The binder covered a mostly helical surface on the HRDC domain of mouse WRN, the bifunctional 3'-5' exonuclease/ATP-dependent helicase. The site ran along one helix, across a loop and onto the helical segments beyond. Every structure and binding effect described here was predicted from modelled interfaces, and none was measured.

Target sequence: LDARTGLYARLVEARQKHANKMDVPPAILATNKVLLDMAKMRPTTVENMKQIDGVSEGKAALLAPLLEVIKHFCQVTSVQ

Starting antibody Fv: VH: QVQLVQSGAEVKKPGASVKVSCKASGYTFADYNMNWVRQAPGQGLEWMGEIYILIGIKYYDEKFQGRVTMTRDTSISTAYMELSRLRSDDTAVYYCARENDDDGTTLDYWGQGTTVTVSS VL: DIQMTQSPSFLSASVGDRVTITCRASQSRIEFAAWYQQKPEKAPKRLIYKVSTLESGVPSRFSGSGSGTEFTLTISSLQPEDFATYYCQQGGARRLTFGQGTKLEIK

Backbone model:
């Protein structure tokens, strides 16, 4: 599996964990398409994350925990 | 043009396992999650779980945890649901259904259903 | 877990009647409610999603509405082909939840 698929899987798991805490469907936080785009673009700031279609101002705050997943992934894999 | 075609009816004894297949066509199989829903005779719809086709991640309802396994083979665009240690109250029609999370995690296309009968 | 109460469980009505089926959730999760139609011996079919958006090919006599914990399906002028069981659906964090169904019979 390539690095994008590996990051996507981690983002899916992180979204599910966050959804469980909030007791909401995962899609309310982000669609699968948004997570795939995040795995491709690998934003490390809220500003960069808002560049993704489907990420509004309000959703950017909710998705902030996913930035830590991306940052960690990028550090471990040395991927730019 | 989206189509989900399931395997044929099964008759099983208590304690056995059943594996139902669901072959998808008319769309990019890996782009959508697949869900399994069952319906006992005269009863309502009961969600069993889902699988992320692209990455193989699975989430099961607690009722089926430990007895259900959802898998897929992307080379033939086919999803599978296996239920083990069958009991008579597992008698139901089992459906595969495609999840569209752009539409709020709803099931936009359904297979025709597979009748599983568990009897002694 | 989210609980769904669908009413009525059974409804008998005449061709041309306006009928309303109501679904009430134990928690407010309104924006992604859906309705499914199931005819005897057939798979369910999505009619409405996102509370009020009609699936392509669904007659305009069907409509959906709702807010908070309550959402409804309305058929404005009942036709013979509308004989079916109807299910509401709402999602939770770890599962989809269906109402118990409403069996609609046409006189």
């Amino acid at each position: 599996l390539d690095a994008r698929t590996g990051l996507y899987a981690r983002l899916v798991e992180a979204r599910q964990k966050h959804a469980n805490k909030m007791d909401v469907p995962p899609a309310i936080l982000a669609t699968n398409k948004v997570l795939l785009d995040m795995a491709k673009m690998r934003p490390t700031t809220v500003e960069n994350m808002k560049q993704i279609d489907g990420v509004s101002e309000g959703k950017a705050a909710l998705l902030a925990p996913l930035l830590e997943v991306i940052k960690h992934f990028c550090q471990v894999t040395s991927v730019q | 043009q989206v189509q989900l075609v399931q395997s044929g009816a099964e008759v099983k004894k208590p304690g056995a396992s059943v594996k139902v297949s669901c072959k998808a066509s008319g769309y990019t199989f890996a782009d959508y999650n697949m869900n399994w829903v069952r319906q006992a005779p005269g009863q309502g719809l009961e969600w069993m779980g889902e699988i992320y086709i692209l990455i193989g991640i699975k989430y099961y309802d607690e009722k089926f945890q430990g007895r259900v396994t959802m898998t897929r083979d992307t080379s033939i665009s086919t999803a599978y649901m296996e239920l083990s240690r069958l009991r008579s109250d597992d008698t139901a029609v089992y459906y595969c259904a495609r999840e569209n999370d752009d539409d709020g995690t709803t099931l936009d296309y359904w297979g025709q259903g597979t009748t599983v009968t568990v009897s002694s | 877990d989210i609980q769904m109460t669908q009413s009525p469980s059974f409804l008998s009505a005449s061709v041309g009647d306006r009928v309303t089926i109501t679904c009430r959730a134990s928690q407010s999760r309104i924006e992604f409610a859906a309705w499914y139609q199931q005819k005897p011996e057939k798979a369910p079919k999505r009619l409405i999603y996102k509370v009020s958006t009609l699936e392509s090919g669904v007659p305009s006599r069907f409509s959906g509405s709702g807010s908070g914990t309550e959402f409804t399906l309305t058929i404005s002028s009942l036709q013979p082909e509308d004989f079916a069981t109807y299910y509401c659906q709402q999602g939770g964090a770890r599962r989809l939840t269906f109402g118990q169904g409403t069996k609609l019979e046409i006189k």

Residues were numbered sequentially along each chain, not by an antibody scheme. At the start, heavy CDR-H2 lay against target Tyr8, Ala9, Val12, Glu13, Arg15 and Gln16, while heavy CDR-H3 met target Thr31 and Asn32. The light chain reached target Gln16, Asn20, Asp23, Val24 and Ile28. Each variant was built on the best design so far, called the baseline.

## Variant 1: heavy Thr105Glu

Heavy Thr105, in CDR-H3, only grazed target Pro25 and Ala27. With glutamate there, predicted binding was greatly reduced, and the starting design remained the baseline. The variant could not be placed reliably on the target, so its contacts offered no explanation.

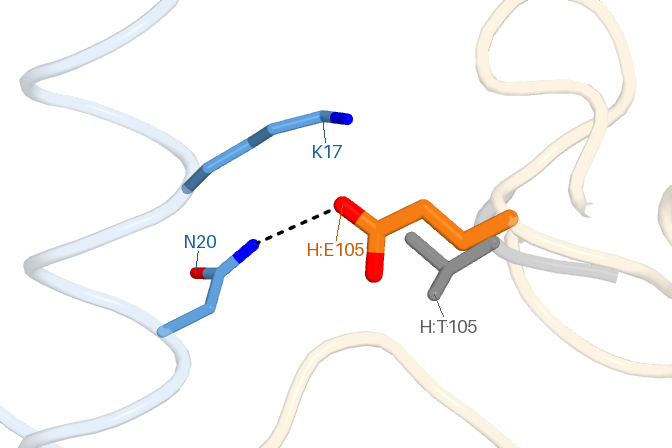
Heavy Thr105Glu is shown with the old binder laid onto the new pose, the old side chain gray, the new one orange, and target Lys17 and Asn20 blue. Here and below, any dashes link polar atoms that lie close in one sampled model; the text goes by what most predictions agree on, which may be fewer bonds.

## Variant 2: light Gly91Ala

Light Gly91, in CDR-L3, made marginal contact with target Pro25. The alanine variant ranked higher and became the baseline. Its added methyl group rested against the proline ring, probably filling a small nonpolar gap, and may also have steadied the loop.

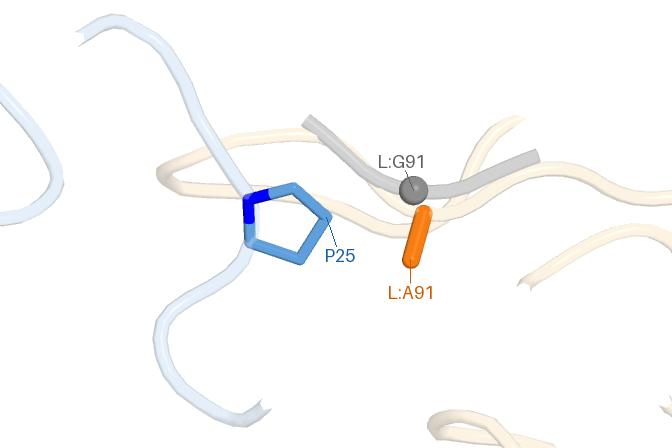
Light Gly91Ala is shown beside target Pro25.

## Variant 3: heavy Ile55Val + heavy Thr105Glu

Heavy Ile55, in CDR-H2, lay against target Tyr8, Ala9 and Val12, while heavy Thr105 brushed target Ala27. The predicted effect of the pair was slightly positive, and both mutations were carried forward.

The shorter valine kept target Tyr8 and Ala9 but lost Val12. The glutamate settled against target Ala27 and hydrogen-bonded to its backbone, and light Arg29 gained a salt bridge to target Asp23. Since the same glutamate had fared badly in variant 1, its effect apparently depended on light Ala91, heavy Val55 or both. Neither new mutation could be credited alone.

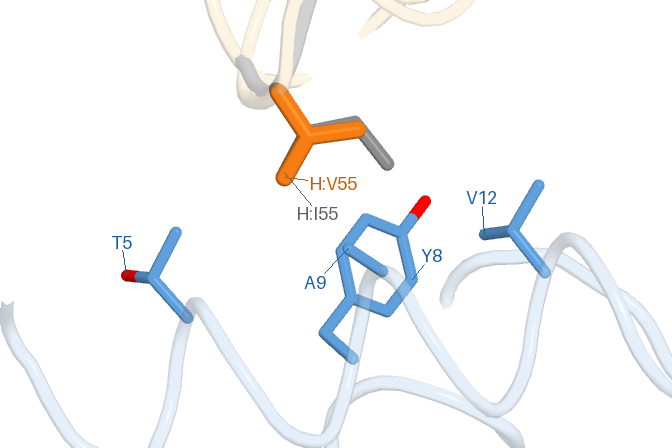
Heavy Ile55Val is shown with target Thr5, Tyr8, Ala9 and Val12.

## Variant 4: heavy Ile57Trp

Heavy Ile57, in CDR-H2, sat on target Ala9, Val12 and Glu13. Tryptophan was predicted to weaken binding severely and was dropped. No dependable binding pose emerged. The bulky indole may not have fitted where isoleucine lay close against the helix.

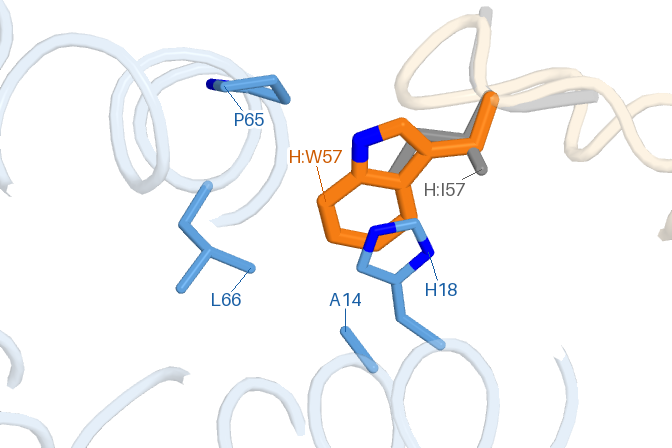
Heavy Ile57Trp is shown with target Ala14, His18, Pro65 and Leu66, the old binder overlaid on the new pose.

## Variant 5: heavy Tyr52His

Heavy Tyr52, in CDR-H2, leaned on target Val12 and hydrogen-bonded to target Arg15. Histidine ranked lower, so tyrosine stayed.

The smaller ring still touched target Val12 and formed hydrogen bonds to target Tyr8 and Asn32, but the Arg15 bond was gone. Heavy Ile57 also shifted off target Ala9 and Val12 toward Gln16. The new contacts apparently did not repay these losses.

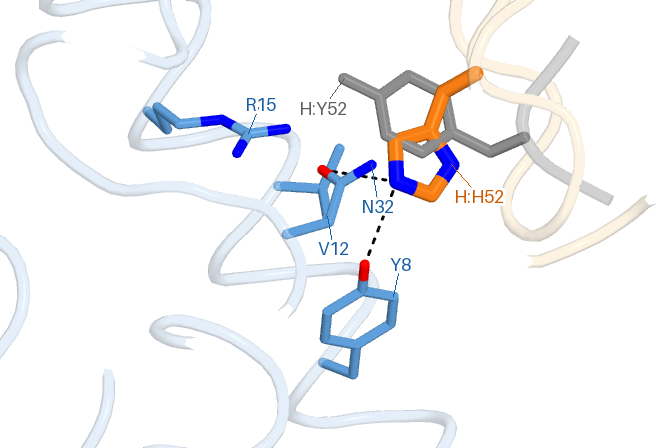
Heavy Tyr52His is shown among target Tyr8, Val12, Arg15 and Asn32.

## Variant 6: light Ala91Ile

Light Ala91 rested on target Pro25. Enlarging it to isoleucine had a negative predicted effect, and alanine was retained.

Isoleucine reached the same proline, but light Phe32 lost its own contact there. Although some contacts formed elsewhere, the bond from heavy Glu105 to target Ala27 and the light Arg29 salt bridge also disappeared. The space seemed to suit a methyl group, with a branched side chain displacing its neighbours.

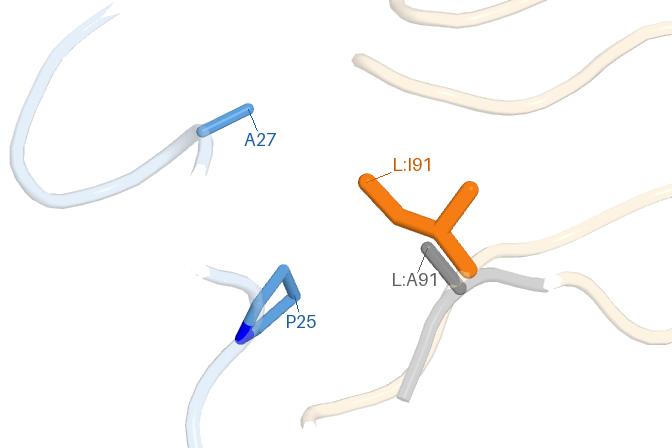
Light Ala91Ile is shown next to target Pro25 and Ala27.

## Variant 7: heavy Tyr59His

Heavy Tyr59, in CDR-H2, lay against target Gln16. Predicted binding was essentially unchanged with histidine, and the baseline stood. Histidine kept that contact, suggesting that a smaller ring was sufficient here.

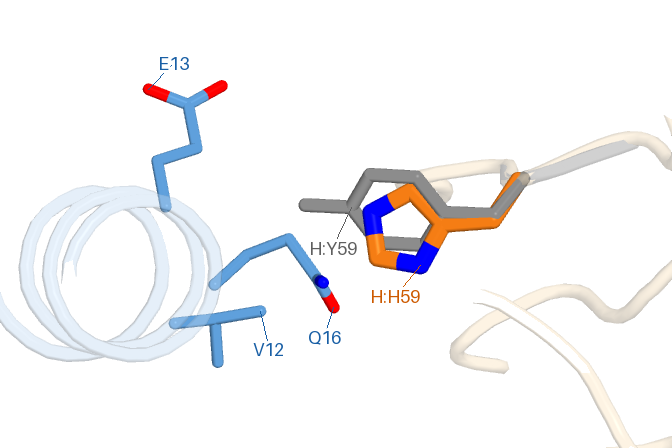
Heavy Tyr59His is shown with target Val12, Glu13 and Gln16.

## Variant 8: heavy Asp102Gln

Heavy Asp102, in CDR-H3, scarcely reached target Thr31. The glutamine variant ranked about level with the baseline and was not adopted. The longer, neutral side chain made fuller contact with that threonine, which apparently added little by itself.

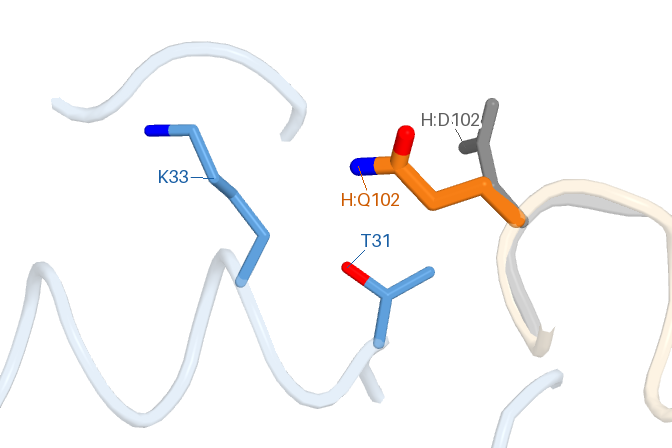
Heavy Asp102Gln is shown near target Thr31 and Lys33.

## Variant 9: heavy Asn33His + light Ala93Ile

Heavy Asn33, in CDR-H1, skimmed target Asn32. Light Ala93, in CDR-L3, touched target Asp23 and hydrogen-bonded through its backbone to target Gln16. The double variant ranked far lower and was discarded.

Its position on the target was uncertain. Either larger side chain could have crowded the interface, but their effects could not be separated.

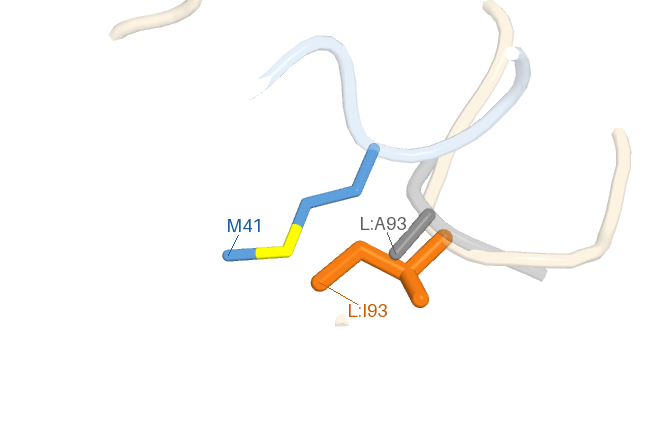
Light Ala93Ile is shown with target Met41, the old binder superimposed on the new pose.

## Variant 10: heavy Glu105Phe

Heavy Glu105 contacted target Ala27 and bonded to its backbone. The predicted effect of phenylalanine was roughly neutral, so glutamate stayed.

The ring spread across target Arg15, Ala27 and Thr31 but could not make the hydrogen bond, and light Arg29 lost its polar links to target Asp23. Broader packing may have offset the lost polar contacts.

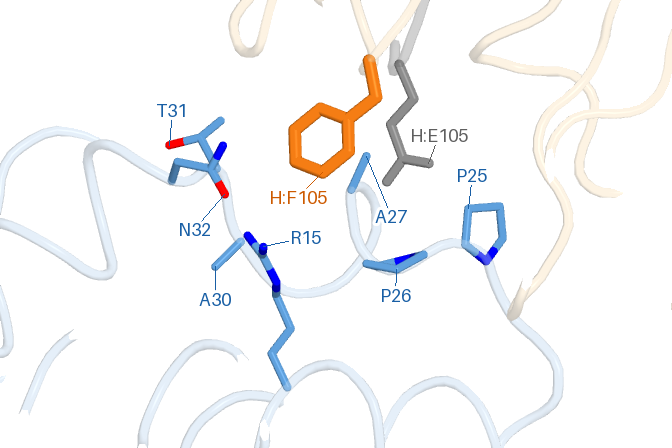
Heavy Glu105Phe is shown amid target residues including Arg15, Pro25, Ala27 and Thr31.

## Variant 11: heavy Tyr52Arg

Heavy Tyr52 spanned target Val12 and Arg15, hydrogen-bonding to the latter. Predicted binding fell sharply with arginine, and the baseline held.

Arginine kept the contact with target Val12 and bonded to target Asn32, but it brought a positive charge close to target Arg15. Both replacements at this position lost tyrosine's hydrogen bond, and the added repulsion probably explained why arginine fared worse than histidine.

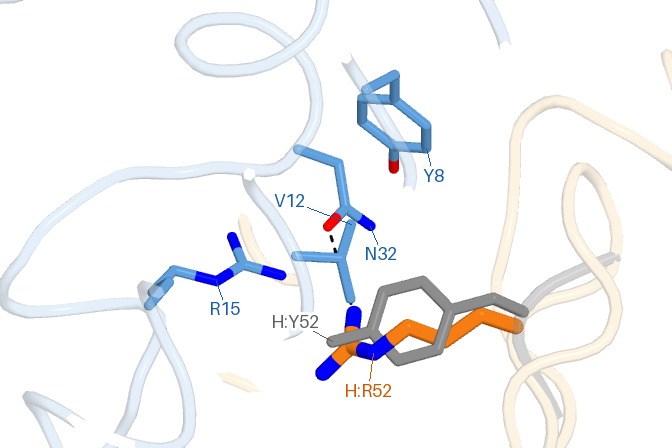
Heavy Tyr52Arg is shown with target Tyr8, Val12, Arg15 and Asn32.

## Variant 12: light Gly92Ala + light Arg94Ser

In CDR-L3, light Gly92 grazed target Val24, Pro25 and Pro26, while light Arg94 touched and hydrogen-bonded to target Asn20. Together the mutations left predicted binding about the same, and neither was kept.

Alanine only brushed the two prolines, and serine hardly reached target Gln16 and Asn20. The arginine contact seemed dispensable, unless the alanine had compensated for its loss.

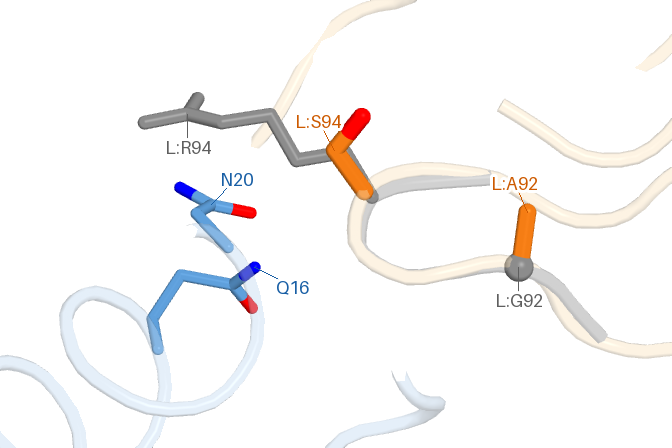
Light Gly92Ala + light Arg94Ser is shown with target Gln16 and Asn20.

## Variant 13: light Phe32Met + light Ala93Tyr

Light Phe32, in CDR-L1, covered target Pro25, Ala27 and Ile28, and light Ala93 met target Gln16 and Asp23. The predicted effect was strongly negative, leaving the baseline in place.

No trustworthy arrangement of the complex was found. As in variant 9, light Ala93 had been enlarged, which hinted at limited room there, but losing the phenylalanine ring could also have been responsible.

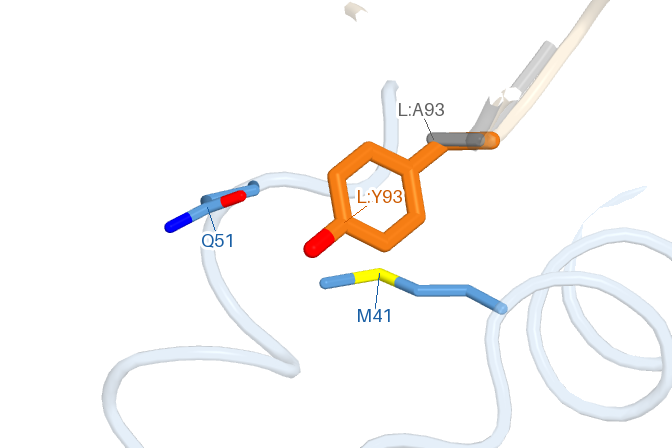
Light Ala93Tyr is shown with target Met41 and Gln51, the old binder laid over the new pose.

## Variant 14: light Arg94Ser

Light Arg94, the hydrogen-bond partner of target Asn20, was now changed alone. Serine was predicted neither to strengthen nor to weaken binding appreciably, and arginine remained. Serine again made only glancing contact with target Gln16 and Asn20, supporting the inference that the long side chain contributed little.

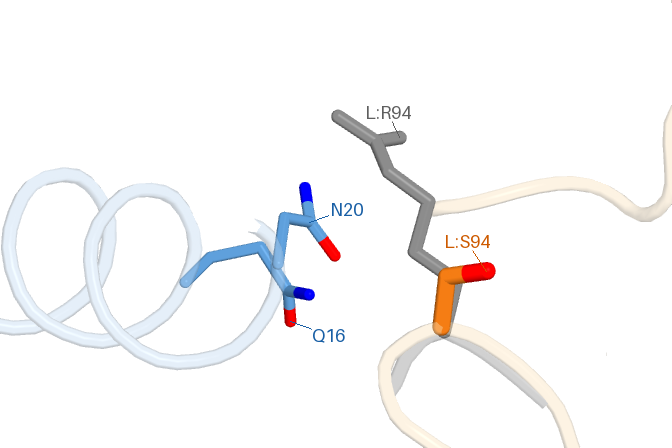
Light Arg94Ser is shown beside target Gln16 and Asn20.

## Variant 15: light Arg29Phe

Light Arg29, in CDR-L1, touched target Asp23 and Pro25, forming a salt bridge with the aspartate and a hydrogen bond to its backbone. Phenylalanine ranked about the same and was not carried forward.

The ring lay instead on target Val24, Pro25 and Ile28. Nonpolar contact with this patch apparently substituted for the charge pair.

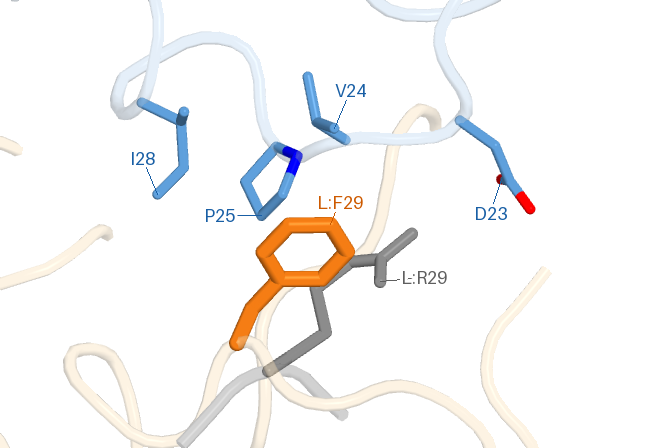
Light Arg29Phe is shown with target Asp23, Val24, Pro25 and Ile28.

## Variant 16: heavy Asp102Glu

Heavy Asp102 lay just within reach of target Thr31. With glutamate, predicted binding was slightly improved, and this variant became the baseline.

Glutamate rested against target Thr31 and hydrogen-bonded to it. Glutamine had offered similar reach without that bond, so length combined with a carboxylate probably mattered. Heavy Asn33 also gained a hydrogen bond to target Asn32, but that bond had appeared in several variants that did not rank higher.

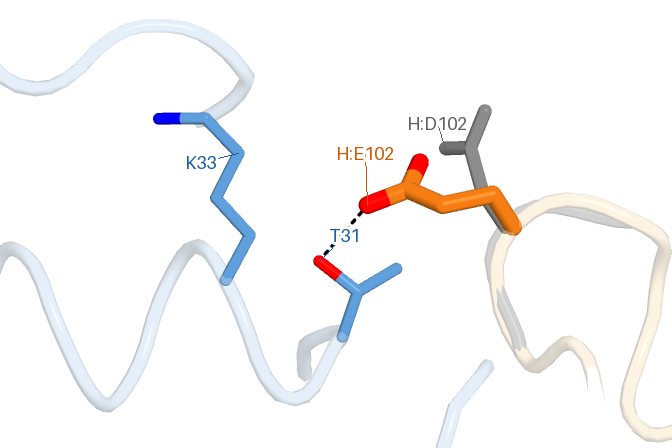
Heavy Asp102Glu is shown next to target Thr31 and Lys33.

## The final design

The best design overall was variant 16: VH: QVQLVQSGAEVKKPGASVKVSCKASGYTFADYNMNWVRQAPGQGLEWMGEIYILVGIKYYDEKFQGRVTMTRDTSISTAYMELSRLRSDDTAVYYCARENDEDGETLDYWGQGTTVTVSS VL: DIQMTQSPSFLSASVGDRVTITCRASQSRIEFAAWYQQKPEKAPKRLIYKVSTLESGVPSRFSGSGSGTEFTLTISSLQPEDFATYYCQQAGARRLTFGQGTKLEIK

It carried heavy Ile55Val + heavy Asp102Glu + heavy Thr105Glu + light Gly91Ala. It ranked far higher than the starting design, and its interface was modelled with confidence.

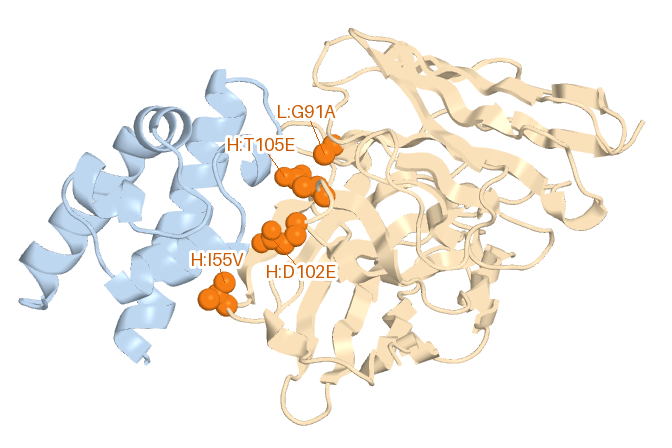
The whole final complex is shown with the target pale blue, the binder pale orange and the side chains that differ from the start as orange spheres.

## What the predictions favored

Along the target helix from Tyr8 to Gln16, the predictions favored aliphatic side chains at heavy 55 and 57, beside the unvaried heavy Leu54. Heavy 52 did best as tyrosine, touching target Val12 and bonding to Arg15. Around target Pro25 and Ile28, the preferred arrangement was alanine at light 91 alongside the ring of light Phe32.

Against target Ala27, Thr31 and Asn32, the best design used hydrogen-bond acceptors at heavy Glu105, Glu102 and Asp101, respectively. Glutamate at heavy 105 depended on its context, however, and phenylalanine served about equally well. Heavy 59, light 29 and light 94 also tolerated the replacements tried.

The changes to avoid were a positive charge or the loss of the target Arg15 bond at heavy 52, and extra bulk at heavy 57 or light 91. Keeping light 93 small also looked prudent, although that evidence came only from paired mutations.